# Antibody variants against an Acb2/Tad1 hairpin domain

The target is an Acb2/Tad1 hairpin domain-containing protein from Alphaproteobacteria.

Target sequence: MAEFNSTDDKRAENSGARSKYRELTQHEKDLIDAVKKSGDCFIGEMRELIMEKSQASREFSLAITHMEDAVMRAVRGITQ

Starting antibody Fv, numbered sequentially along each chain: VH: QVQLQESGPGLVKPSQTLSLTCSFSGFSLNANFIRVGWIRQPSGKGLEWLAHISYEGNTFYNPSLKSRLTISKDTSKNQVSLKITSVTAADTAVYFCARSQHRIYDYWGQGTLVTVSS VL: DIQMTQSTSSLSASVGDRVTITCRASQRIGNFLAWYQQKPGKAVKLLIYYASSLQSGVPSRFSGSGSGTDYTLTISSLQQEDFATYFCQQSYYLPKTFGQGTKLEIK

Modelled complex:
Amino acid sequence: MAEFNSTDDKRAENSGARSKYRELTQHEKDLIDAVKKSGDCFIGEMRELIMEKSQASREFSLAITHMEDAVMRAVRGITQ
Amino acid sequence: QVQLQESGPGLVKPSQTLSLTCSFSGFSLNANFIRVGWIRQPSGKGLEWLAHISYEGNTFYNPSLKSRLTISKDTSKNQVSLKITSVTAADTAVYFCARSQHRIYDYWGQGTLVTVSS
Amino acid sequence: DIQMTQSTSSLSASVGDRVTITCRASQRIGNFLAWYQQKPGKAVKLLIYYASSLQSGVPSRFSGSGSGTDYTLTISSLQQEDFATYFCQQSYYLPKTFGQGTKLEIK
Repeated sequence: MAEFNSTDDKRAENSGARSKYRELTQHEKDLIDAVKKSGDCFIGEMRELIMEKSQASREFSLAITHMEDAVMRAVRGITQ
Repeated sequence: QVQLQESGPGLVKPSQTLSLTCSFSGFSLNANFIRVGWIRQPSGKGLEWLAHISYEGNTFYNPSLKSRLTISKDTSKNQVSLKITSVTAADTAVYFCARSQHRIYDYWGQGTLVTVSS
Repeated sequence: DIQMTQSTSSLSASVGDRVTITCRASQRIGNFLAWYQQKPGKAVKLLIYYASSLQSGVPSRFSGSGSGTDYTLTISSLQQEDFATYFCQQSYYLPKTFGQGTKLEIK
């Protein structure tokens, strides 16, 4: 179990069901946005490569799938 | 410091080939994930994406024009060129080149007007 | 091709106003949406990328929002220099496609 306490985490006092649906801090929202942006950049490049170099499209499609999984795990880690 | 500048003929007769050159500085087309693309804008109308060439030399052409377009690069001169064959009045537009990094067009040239008329 | 629709072609507003420009994609584009500013005789300027990320050097009064097919550019307090035409562009699919533009006129 990862606990986080921060002098910047004022939202923990105003959040509702913390055991179920806690509200995210602004810092957590910013980290999630950064992770998703990095993933979007990588995925977007793979999609252009699929169009440019179609003979390798299977490898690029697998790279997309793996990046989607990596982003999901990173977001899960940030929110714990 | 990144700059792009288009050069073109100004006037082209119908059925001829339109040739455009994009000269750029402040970056190299050999850098990873860099592409140079061409976009055009007919007077009072929207932007139409034409083609791009990647850092590896791979190209993609807008399917609506693909049989008429050829994009090429000369990395040693920092230039990218576009040819459009069999032009008509519909090809009259301002032509822009732009650099994309990670699919984002962050730097554009000022554009060059090409008029197709008899 | 993905059609990008800006339903408003021209919009008039005064300095200090909050202005909202909308853009709709014909199918989902995964937030691969950029906003550009075009002024006569000037190079096109990138404002917003990935739907909501502010490009370096762009004033904070510009912001982007939306997801799926519906996207919005907002200017929170319009300035004299914001007179321009604004285009959205998707980069999820090739060919990349642009909205028709919204011309913002200052009263």

Every structure and every change in binding described here is a computed prediction, unconfirmed by measurement.

## Mutant 1

What happens when VH takes R to K at position 35, S to N at position 54 and R to G at position 103?

Result: The mutant ranks better and becomes the current lead. VH K35 keeps salt bridges to target E48 and E52 but loses the one to E45. VH N54 hydrogen-bonds to target E52, which serine only grazed. VH G103 gives up arginine's bonds and packing with target G44 and E48. The pose also shifts, and no single replacement can take the credit.

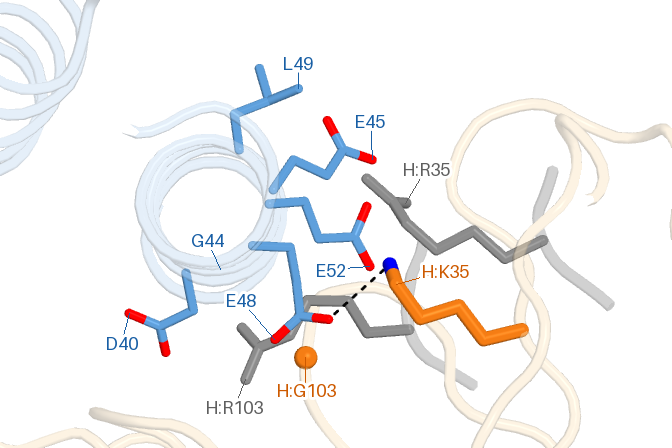
VH R to K at position 35 and R to G at position 103 near target G44, E45, E48 and E52, with old side chains gray, new ones orange and target residues blue. The close-ups each come from a single predicted structure, whose polar contacts are dashed; some don't hold up in repeat predictions, and the text doesn't count them.

## Mutant 2

Suppose we combine E to I at position 56 of VH with S to K at position 53 and Y to R at position 92 of VL?

Result: This ranks worse. VH I56 loses a salt bridge to target K53, and VL K53 loses a hydrogen bond to target D40. VL R92 rests against target I50, whereas tyrosine held R47. In the shifted pose, VH K35 and N54 also lose their bonds to target E52, so blame is hard to assign.

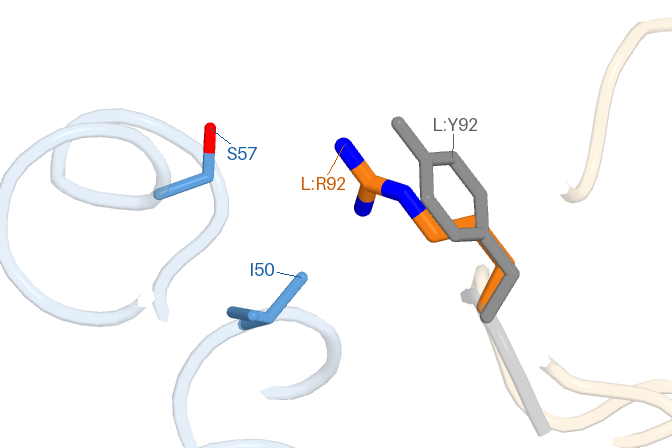
VL Y to R at position 92 near target I50 and S57, with the old binder overlaid on the new pose.

## Mutant 3

How does N to H at position 54 of VH fare?

Result: It is predicted to impair binding. Histidine still hydrogen-bonds to target E52, but VH K35 trades its bridge to E52 for one to E45, and VH F33 and E56 lose contact with target L49 and K53, respectively. The larger ring may unsettle its neighbours.

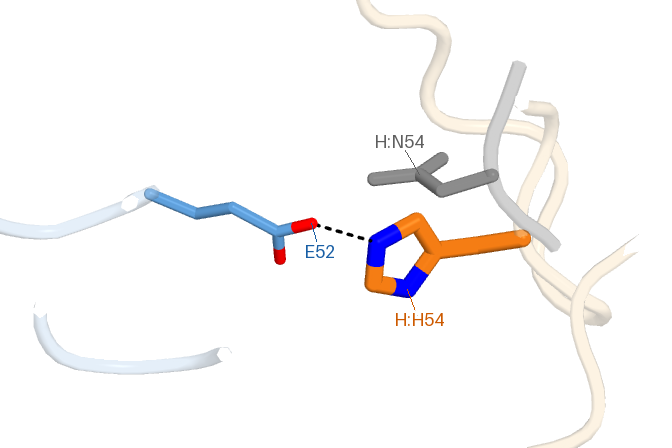
VH N to H at position 54, beside target E52.

## Mutant 4

What would you expect from S to G at position 91 of VL?

Result: The mutant ranks worse. This CDR-L3 serine only brushes target R47, E48 and M51. Glycine might loosen the loop, but the mutant has no reliably modelled pose to show why it suffers.

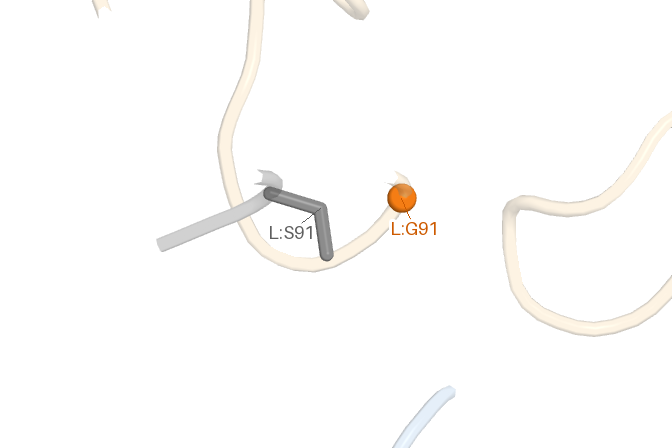
VL S to G at position 91, with no target residue near enough to draw.

## Mutant 5

And Y to R at position 93, in the same VL loop?

Result: It is predicted to improve binding, and this becomes the current lead. Tyrosine scarcely reaches target R47 and M51, while arginine sits close to the positive R47. Like charges should repel, so the contacts do not explain the gain.

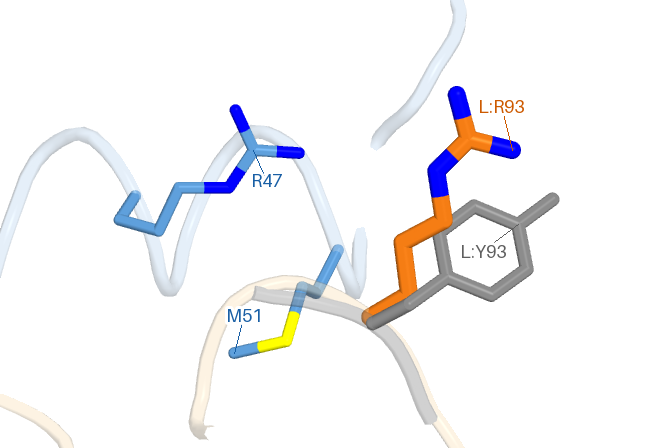
VL Y to R at position 93, near target R47 and M51.

## Mutant 6

What does Y to N at position 49, in the VL framework, do?

Result: The ranking is about the same, and the current lead stays. Tyrosine lies against target D40, which the shorter asparagine hardly reaches. That packing seems to contribute little.

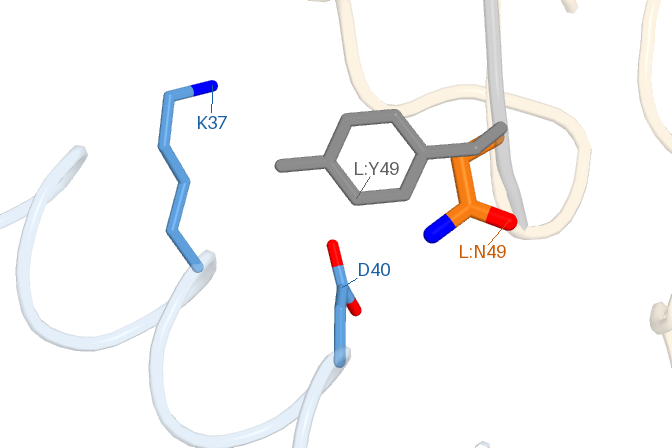
VL Y to N at position 49, near target K37 and D40.

## Mutant 7

Back in VH, what about N to D at position 54?

Result: This ranks worse. Asparagine's amide can donate a hydrogen bond to target E52, whereas aspartate puts a negative charge beside that glutamate. The shapes are nearly identical, so repulsion and the lost bond are the likely causes.

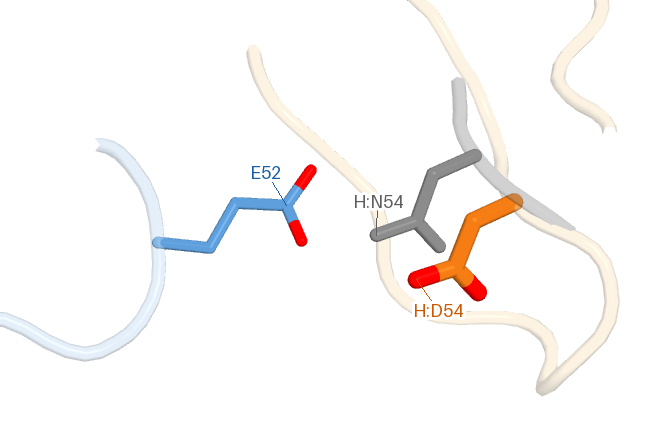
VH N to D at position 54, beside target E52.

## Mutant 8

Where does H to F at position 102 of VH rank?

Result: It is about level with the current lead and is not kept. Both rings, here in CDR-H3, rest on target C41. Histidine hydrogen-bonds to target E45, while phenylalanine packs against it with a backbone hydrogen bond, apparently an even trade.

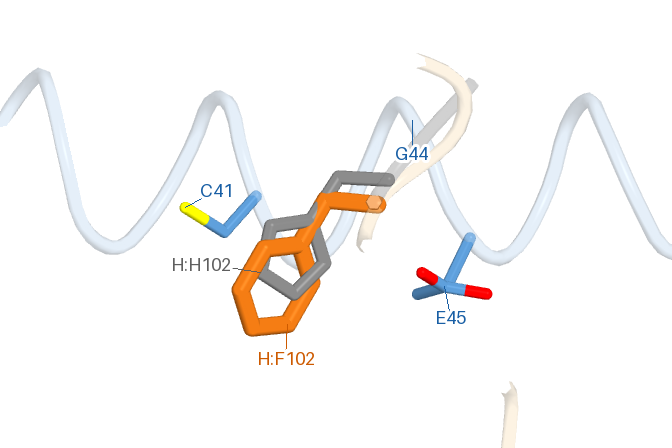
VH H to F at position 102, near target C41, G44 and E45.

## Mutant 9

What if VL takes Y to F at position 49, L to I at position 94 and K to R at position 96?

Result: The mutant ranks far worse. In the current lead, VL Y49 touches target D40, VL L94 touches target M51, and VL K96 forms a salt bridge with target E48. The mutant cannot be placed on the target with confidence, so we cannot say which contact fails or which replacement is responsible.

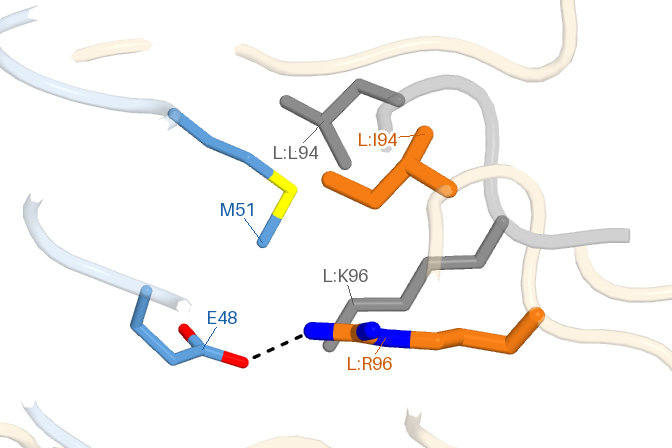
VL K to R at position 96 and L to I at position 94, with target E48 and M51.

## Mutant 10

How would you rank F to N at position 60 of VH?

Result: It is predicted to impair binding. The ring presses against target E52, while asparagine makes only glancing contact. VH H52 and N54 also lose their hydrogen bonds to E52, suggesting that the ring helps hold this polar cluster together.

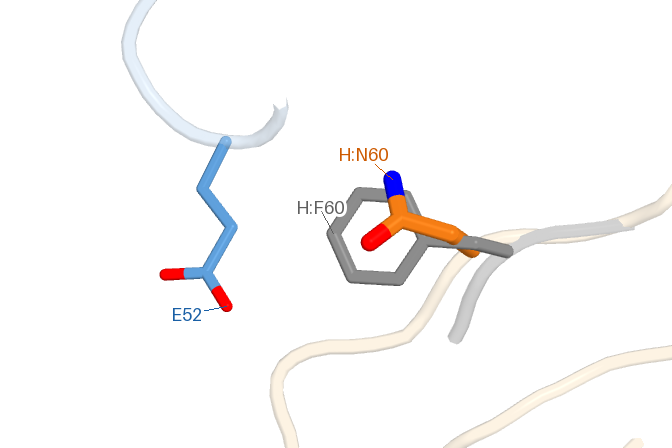
VH F to N at position 60, beside target E52.

## Mutant 11

What comes of adding a hydroxyl, with F to Y at position 32 of VL?

Result: The mutant ranks worse. Either CDR-L1 ring packs against target I43 and R47, so the contacts offer no clear reason.

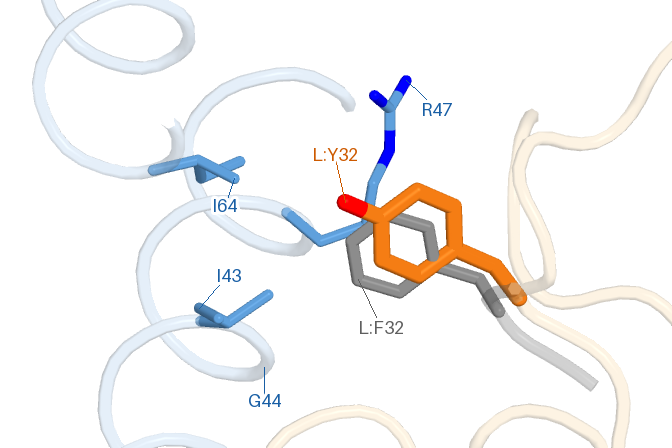
VL F to Y at position 32, near target I43, G44, R47 and I64.

## Mutant 12

What follows from F to L at position 33 of VH, together with Y to L at position 50 and L to I at position 94 of VL?

Result: Together they are predicted to impair binding. VH L33 keeps phenylalanine's contact with target E45 but loses L49, and VH E56 loses its bridge to target K53. VL L50 and I94 still meet target D40 and M51, respectively. Reduced packing at VH position 33 is plausible as a cause, but is not tested alone.

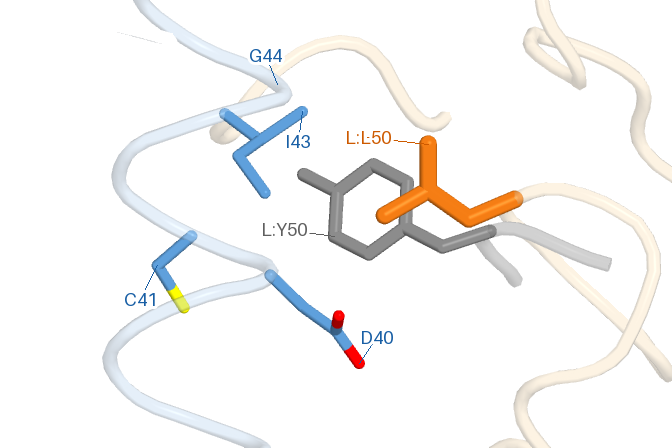
VL Y to L at position 50, near target D40, C41, I43 and G44.

## Mutant 13

How does F to I at position 32 of VL compare?

Result: It ranks far worse. Isoleucine keeps the contact with target R47 but loses I43. Taken with the tyrosine mutant, this suggests that the site suits a flat ring with enough reach and no polar tip.

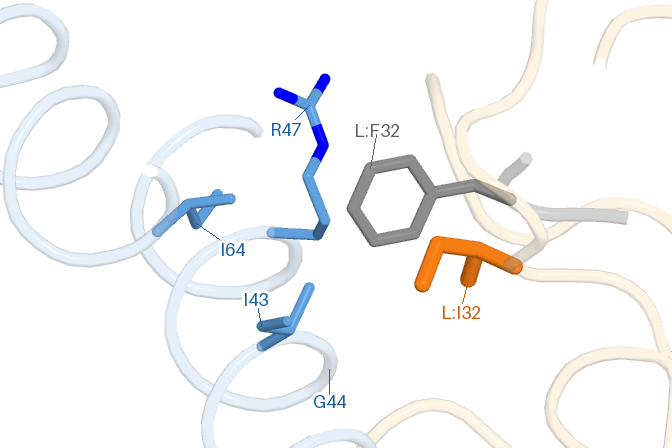
VL F to I at position 32, near target I43, G44, R47 and I64.

## Mutant 14

What happens with G to N at position 103 of VH?

Result: This ranks worse. Glycine hardly meets target E48, while asparagine packs against it and adds a backbone hydrogen bond. However, VL K96 loses its salt bridge to E48, so the new contact may displace a more valuable one.

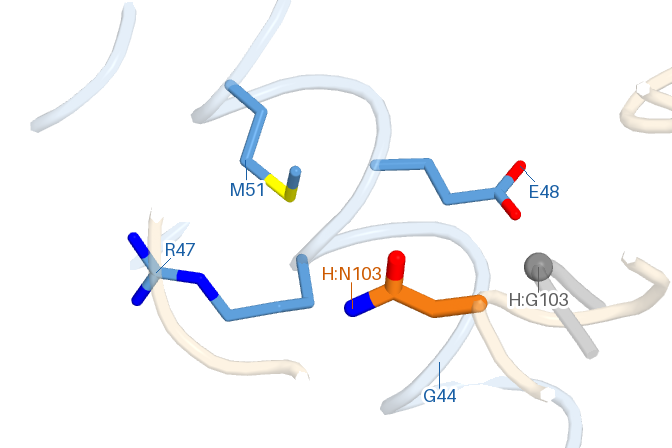
VH G to N at position 103, near target G44, R47, E48 and M51.

## Mutant 15

What about K to R at position 35 of VH, which restores the starting residue?

Result: The mutant ranks far better and becomes the current lead. Lysine bridges target E48 and E52. Arginine bridges E45 as well and adds packing on E52, probably because its broad guanidinium group spans these glutamates more fully. The gain in mutant 1 therefore likely came despite the lysine.

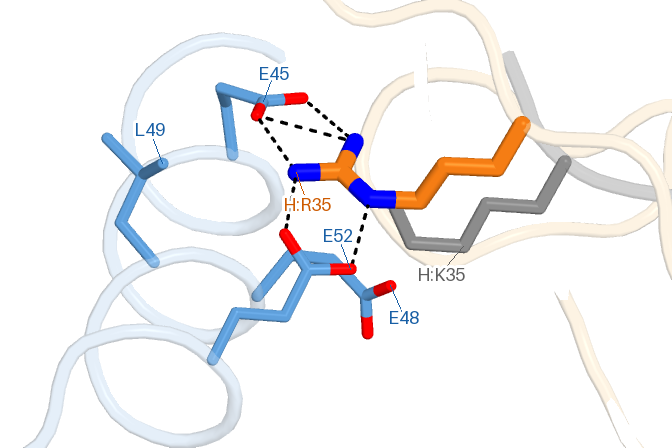
VH K to R at position 35, near target E45, E48, L49 and E52.

## Mutant 16

What is the effect of Y to G at position 50 of VL?

Result: Predicted binding is essentially unchanged, and the current lead stays. Tyrosine's packing on target D40 and I43 dwindles to a faint touch on D40. VL Y49 gains contact with target K37, which may compensate.

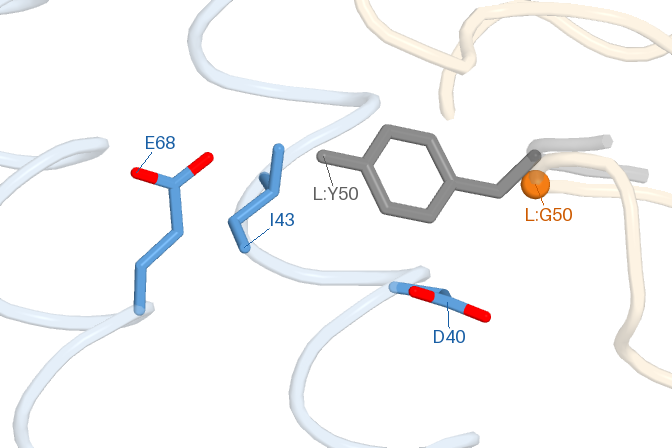
VL Y to G at position 50, near target D40, I43 and E68.

## Mutant 17

Where would you place H to K at position 102 of VH?

Result: It ranks worse. Lysine still touches target C41, but the backbone hydrogen bond to target E45 goes and no salt bridge replaces it. VL S52 also loses its bond to target K36. Since phenylalanine is tolerated, a ring may fit here better than a flexible, charged chain.

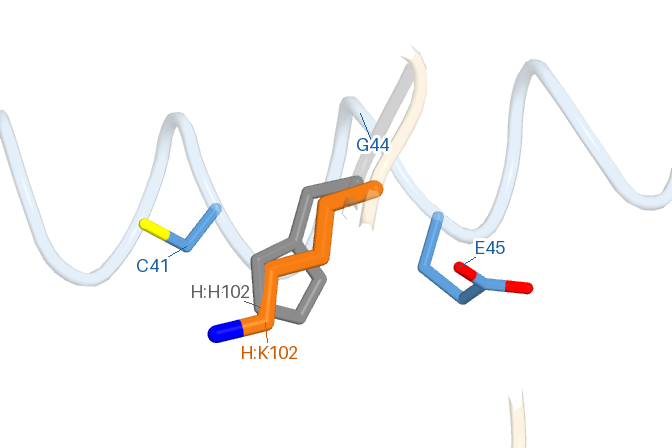
VH H to K at position 102, near target C41, G44 and E45.

## What the target wants from a binder

The best design is mutant 15, which ranks far better than the start. It carries S to N at position 54 and R to G at position 103 of VH, plus Y to R at position 93 of VL.

Final sequence: VH: QVQLQESGPGLVKPSQTLSLTCSFSGFSLNANFIRVGWIRQPSGKGLEWLAHINYEGNTFYNPSLKSRLTISKDTSKNQVSLKITSVTAADTAVYFCARSQHGIYDYWGQGTLVTVSS VL: DIQMTQSTSSLSASVGDRVTITCRASQRIGNFLAWYQQKPGKAVKLLIYYASSLQSGVPSRFSGSGSGTDYTLTISSLQQEDFATYFCQQSYRLPKTFGQGTKLEIK

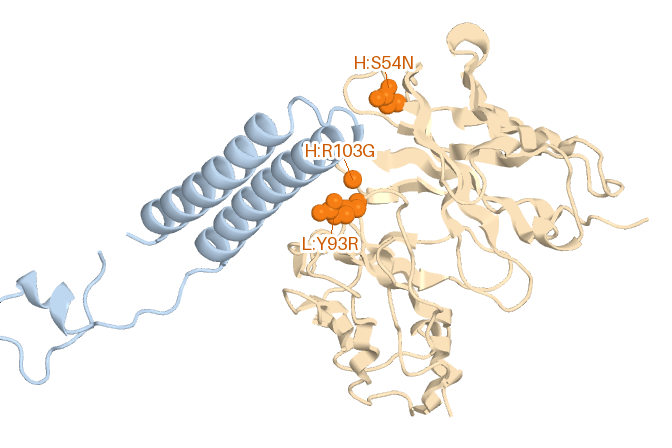
The final complex, with the target pale blue, the binder pale orange and side chains that differ from the start shown as orange spheres.

Above all, the predictions favor well-placed positive charge against the target's helical glutamates: VH R35 spanning E45, E48 and E52, with VL K96 also bridging E48. Around target E52 they favor hydrogen bonds from VH H52 and N54, backed by the ring of VH F60. Glycine at VH position 103 appears to leave room for the VL K96 bridge.

For packing, they favor phenylalanine at VL position 32 against target I43 and R47, and histidine or phenylalanine at VH position 102 against target C41. VH F33 and VL Y92 and L94 also make contact, though their individual worth is untested. VL positions 49 and 50 each tolerate a smaller residue, and VL R93 is favored for reasons that remain unclear.

The predictions argue against an acid beside target E52, tyrosine or isoleucine at VL position 32, glycine at VL position 91, lysine at VH position 102, and new contacts that cost an existing salt bridge to target E48 or E52.